Shaping a nanobody against AlpA

The starting design is a nanobody that sits mainly against the helices of AlpA, a putative DNA-binding transcriptional regulator from Promicromonosporaceae. All structures and binding outcomes here are computed predictions, not measurements.

Target: MTVQSIGAQPGRTVPVLLTPEEVADMLRIPVRSLYVQRSAGRPTPPGVKIGRHLRYRLTDVEAWLDEQFGSAA

Starting nanobody: EVQLVESGGGLVQPGGSLRLSCAASGFTVSNDIMSWVRQAPGKGLEWVSYIMGGPDYTNYADSVKGRFTISRDNSKNTLYLQMNSLRAEDTASYYCARFDVLGIAFDVWGQGTLVTVSS

Predicted starting complex, target first:
């Protein structure tokens, strides 16, 4: 991990990684609710593990929310 | 008590613009995910756009991306939809709605405002 070649290039979109706290704030719910829903197997944005840390791609959160809107409408 | 009231609809020619407003009372729009949903005559509901709380994250249906802009003015507790480059396909009743993430449902609706795009 001594070479960084992505994310600094001009004019490119870099995927945003979010913490569970940041996702909960975007969704306007308490982060505890996000954890409870996830542990209960209920619909939540999909997360990825990076080492021991749970992270979310912004695009995955947006896609998940789009799906929920489509389902509710 | 909790209420959403839309305004700004009307008749407009193709290529024209309209700005819809949604005045909220009984809650603070910046504390919730707010959305615009439309229903074309004889069709089902189609979500159009949403704006998340906190920093203003916005997203749009592919059919309106690049033409419509959702925004809010927190000092007026009001949600907006700027619609540019309107097409006949955009003819619909436009509803402002609050999205309940935990219930996965729109739990507060306005009464709608009709937009007609026609020559």

Numbering is sequential along each chain, with no antibody scheme, and every mutation is in the binder. The binder's Ile33, Ser35, Trp47, Tyr50, Phe99 and Phe106 surround the target's Phe69. CDR2 reaches the target's Met26, Glu62 and Asp66, while CDR3 covers its Leu27, Ile29, Trp64 and Gln68. Each step is compared with the working design, the best so far.

We begin with S35W/Y57R. Ser35 touches the target's Phe69, and Tyr57 its Met26. The pair is predicted to weaken binding, and no reliable pose emerges. Tryptophan may crowd Phe69, or arginine may suit methionine poorly.

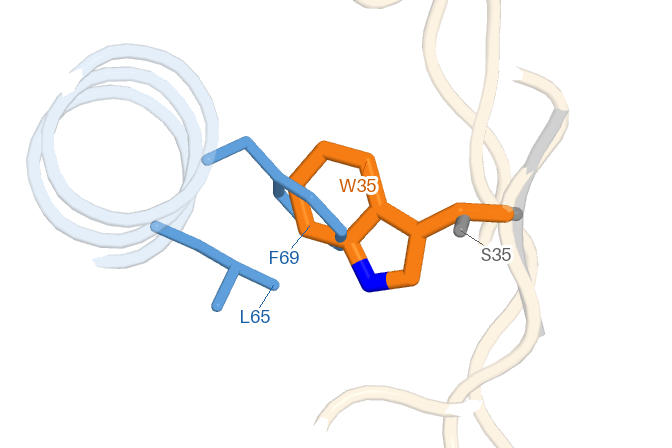
S35W near the target's Leu65 and Phe69, with the old side chain gray, the new one orange and target residues blue. In every panel, a dashed line is a polar contact in that particular model; a bond that most other predictions lack is treated as absent in the text.

Next is Y50W/F99L. Both original rings contact the target's Leu65 and Phe69; Tyr50 also hydrogen-bonds to its Asp66 and Glu62 backbone, and Phe99 meets its Gln68. The result is a predicted loss, with placement uncertain. Losing the hydroxyl or the phenyl ring could be responsible.

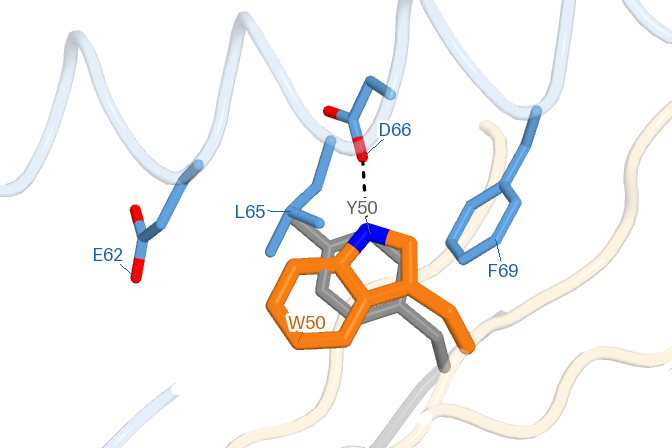
Y50W with the target's Glu62, Leu65, Asp66 and Phe69.

In P55Y/N59P, Pro55 only grazes the target's Asp25, while Asn59 hydrogen-bonds to its Asp66. This step is predicted to strengthen binding and becomes the working design. Tyr55 lies against the target's Met26 and Leu58 and hydrogen-bonds to its Glu62. Pro59 cannot keep the Asp66 bond, but the binder's Tyr57 forms one. The added aromatic surface plausibly helps, though neither mutation is tested alone.

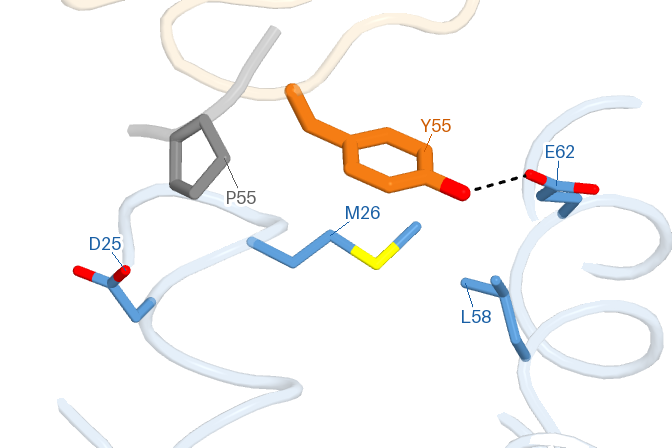
P55Y with the target's Asp25, Met26, Leu58 and Glu62.

Y50K/F99W returns to the two rings against the target's Leu65 and Phe69, with Tyr50 bonded to its Asp66. A large predicted loss follows, and the complex is poorly defined. Lysine could pair with aspartate but lacks a flat packing face, and tryptophan may be too bulky.

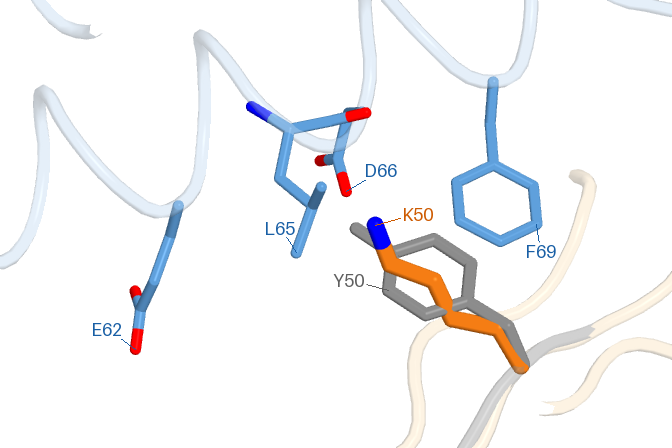
Y50K with the target's Glu62, Leu65, Asp66 and Phe69.

Consider G54Y/Y55M/I104A. Gly54 skims the target's Arg28, Tyr55 contacts its Met26, Leu58 and Glu62, and Ile104 meets its Trp64 and Gln68. Predicted binding weakens sharply, without a dependable pose. Removing a hydroxyl, shrinking a hydrophobic side chain and replacing a flexible glycine could each contribute.

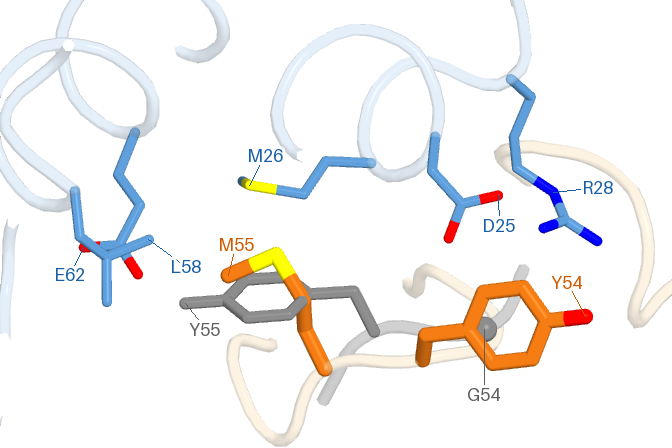
G54Y/Y55M with the target's Asp25, Met26, Arg28, Leu58 and Glu62.

G53P/I104L changes a glycine that hardly reaches the target's Arg28 and the isoleucine against its Trp64 and Gln68. This is a predicted gain, and both mutations join the working design. Pro53 rests on Arg28, which also gains a backbone hydrogen bond with the binder's Asn31. Leu104 keeps the isoleucine's contacts and adds the target's Pro43. A stiffer loop and better hydrophobic reach are both plausible reasons.

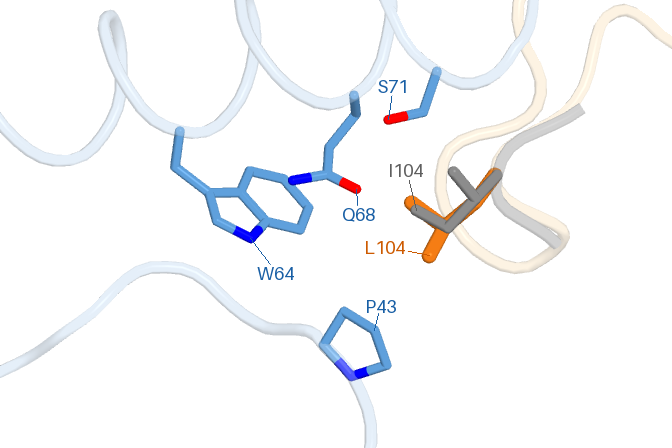
I104L with the target's Pro43, Trp64, Gln68 and Ser71.

Now take Y57H/F106Y. Tyr57 touches the target's Glu62 and bonds to its Asp66, while Phe106 covers its Phe69, Ala72 and Ala73. Binding is predicted to weaken. His57 preserves both contacts, but Tyr106 loses Ala73, and the binder's Phe99 leaves the target's Leu65. A hydroxyl may be unwelcome on this nonpolar patch.

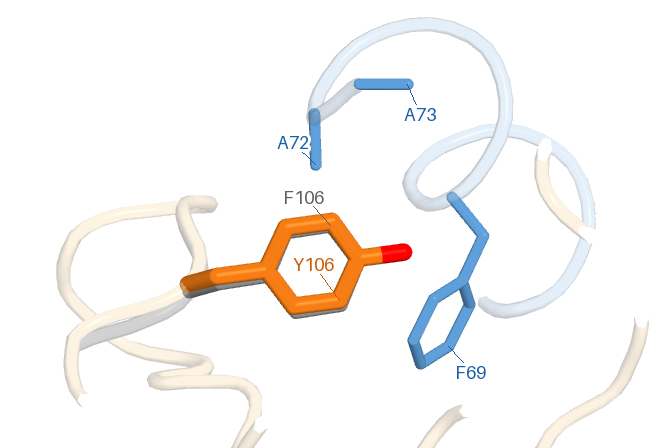
F106Y with the target's Phe69, Ala72 and Ala73.

N31S/S35L/M52L alters Asn31, with its backbone bond to the target's Arg28, Ser35 beside its Phe69, and Met52 on its Met26 and Leu65. Together they give a predicted loss. The pose shifts: Leu35 still meets Phe69, but Leu52 keeps only Met26, and Ser31 scarcely reaches Arg28. The binder's Tyr50 also loses its bonds to the target's Asp66, which may add to the cost.

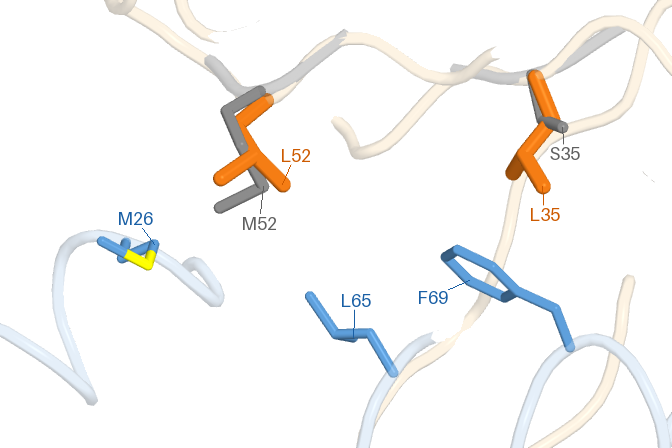
S35L/M52L with the target's Met26, Leu65 and Phe69, the old binder overlaid on the new pose.

N31S/S35L makes the same changes beside the target's Arg28 and Phe69 while retaining Met52. Here the predicted loss is large. Leu35 touches Phe69, but the Arg28 bond disappears, as does the binder's Tyr55 bond to the target's Glu62. Since the previous variant differs only by Leu52, that leucine appears to soften the loss in this setting.

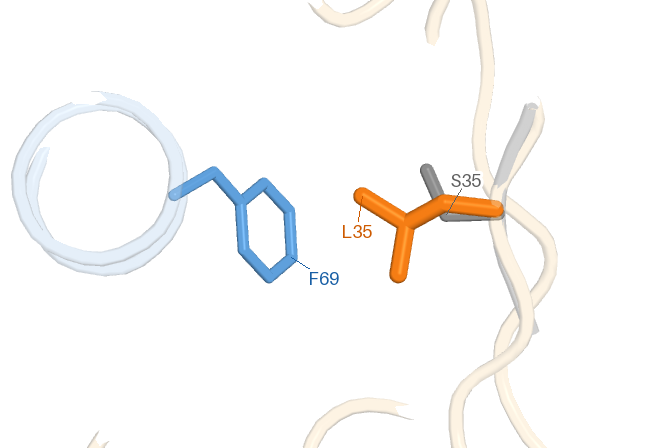
S35L with the target's Phe69, the old binder overlaid on the new pose.

In N31M/G54L/Y55I, Asn31 and Gly54 adjoin the target's Arg28, and Tyr55 spans its Met26, Leu58 and Glu62. The trio is predicted to weaken binding. Met31 keeps the backbone bond and Leu54 contacts the target's Asp25 and Arg28, but Ile55 retains only Met26. The new packing apparently cannot replace tyrosine's reach and hydroxyl.

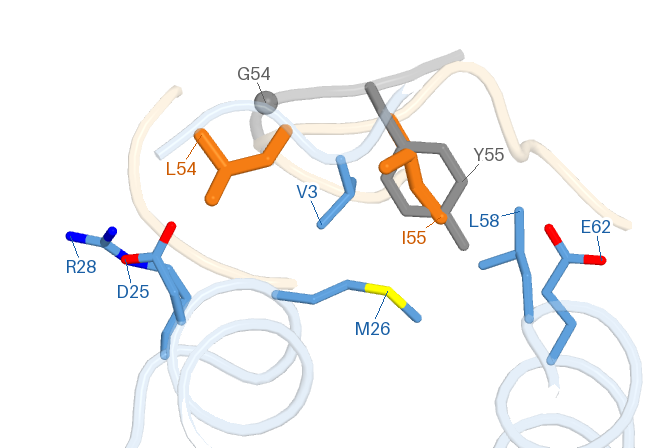
G54L/Y55I with the target's Asp25, Met26, Arg28, Leu58 and Glu62.

M52L/Y57I replaces the methionine on the target's Met26 and Leu65 and the tyrosine at its Glu62 and Asp66. Predicted binding falls steeply. Leu52 keeps both contacts, whereas Ile57 trades the acids for the target's Val14, Met26 and Leu58. Losing a polar partner for those acids may be the cost.

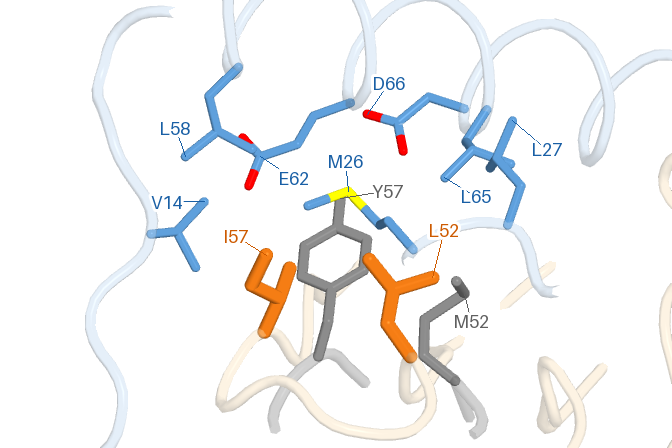
M52L/Y57I with the target's Val14, Met26, Leu58, Glu62, Leu65 and Asp66.

With N31S/Y55F/Y57I, we change three residues that hydrogen-bond to the target's Arg28, Glu62 and Asp66, respectively. The outcome is a large predicted loss with no convincing pose. Both tyrosine hydroxyls are gone, which may leave the acids without partners.

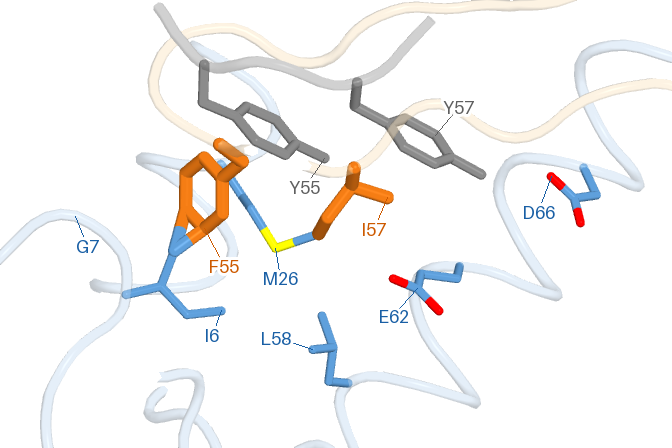
Y55F/Y57I with the target's Met26, Leu58, Glu62 and Asp66.

I33E/Y55N involves Ile33, on the target's Leu65 and Phe69, and Tyr55, on its Met26, Leu58 and Glu62. These are predicted to weaken binding greatly, leaving the pose unsettled. Glutamate would bring charge to a hydrophobic patch, and asparagine offers little packing surface.

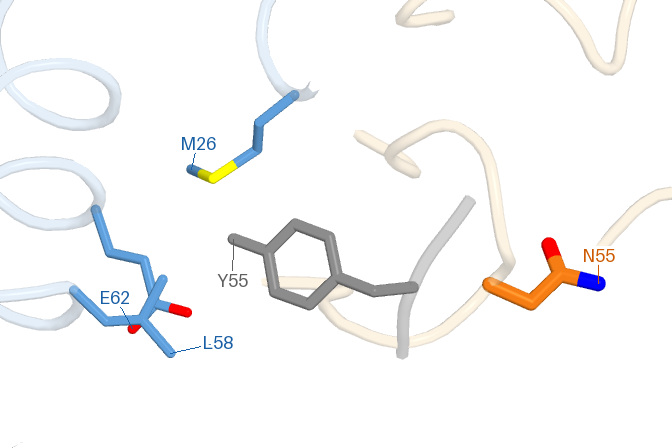
Y55N with the target's Met26, Leu58 and Glu62.

I33V/P59F changes that same isoleucine on the target's Leu65 and Phe69, plus a proline just brushing its Asp66. Predicted binding is much weaker, with no trustworthy pose. Valine may leave a gap, or phenylalanine may crowd the aspartate.

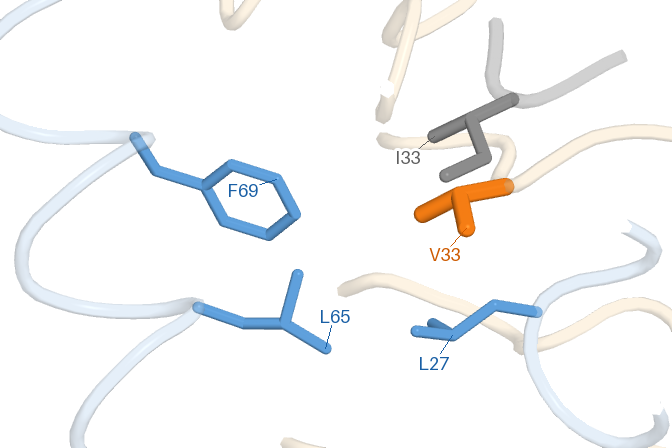
I33V with the target's Leu27, Leu65 and Phe69.

M52L/G54T/Y57P stays within CDR2, where Met52 contacts the target's Met26 and Leu65, Gly54 nears its Arg28, and Tyr57 meets its Glu62 and Asp66. A large predicted loss results, and placement is unreliable. Threonine and proline restrict the backbone and might distort the loop.

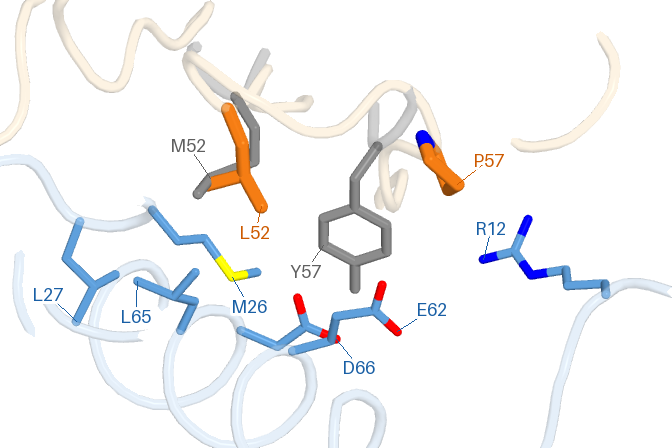
M52L/Y57P with the target's Met26, Leu27, Glu62, Leu65 and Asp66.

S35L/M52L/P59N changes Ser35 at the target's Phe69, Met52 at its Met26 and Leu65, and Pro59 at the edge of its Asp66. This combination is predicted to strengthen binding greatly and becomes the working design. The pose shifts, with both leucines keeping their predecessors' contacts and the restored Asn59 only grazing the target's Glu62. The binder's Trp47 now bonds to Asp66 and its Pro53 reaches the target's Leu27, although its Asn31 loses the bond to the target's Arg28. Both leucines appeared in losing variants, so the gain probably depends on the combination, perhaps with asparagine letting CDR2 resettle. The contacts alone do not explain its size.

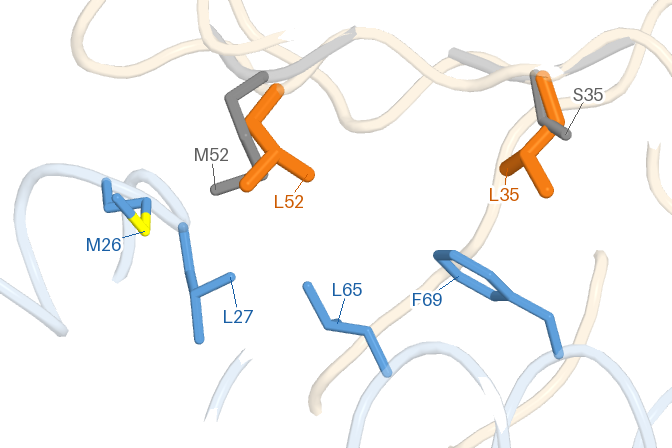
S35L/M52L with the target's Met26, Leu27, Leu65 and Phe69, the old binder overlaid on the new pose.

This design is the best overall. It carries S35L/M52L/G53P/P55Y/I104L relative to the start, with a large predicted gain and a confidently modelled interface.

Final nanobody: EVQLVESGGGLVQPGGSLRLSCAASGFTVSNDIMLWVRQAPGKGLEWVSYILPGYDYTNYADSVKGRFTISRDNSKNTLYLQMNSLRAEDTASYYCARFDVLGLAFDVWGQGTLVTVSS

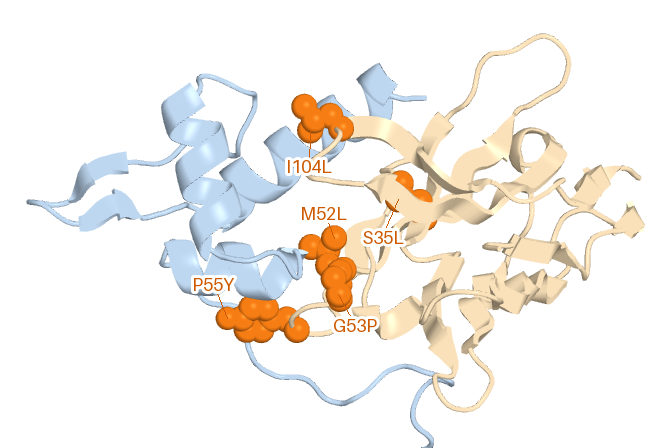
The final complex, with the target pale blue, the binder pale orange and side chains that differ from the start as orange spheres.

The predictions favor a hydrophobic enclosure for the target's Phe69, built from the binder's Ile33, Leu35, Trp47, Tyr50, Phe99 and Phe106. They also favor aliphatic residues at binder positions 101, 102 and 104, covering the target's Leu27, Ile29, Pro43 and Trp64. In CDR2, Leu52 covers the target's Met26 and Leu65, Pro53 meets its Leu27 and Arg28, and Gly54 bonds to its Met26 backbone. Tyrosines suit binder positions 55 and 57, where both pack around the target's Val14 and Met26. The target's Glu62 and Asp66 take hydrogen bonds, finally supplied by the binder's Tyr57 and Trp47.

The predictions disfavor charge or tryptophan-sized additions around the target's Phe69, replacing the CDR2 tyrosines, and enlarging the binder's Gly54. Because every step changes several residues, these preferences are inferences, and a side chain that accompanies a loss in one setting may still suit another.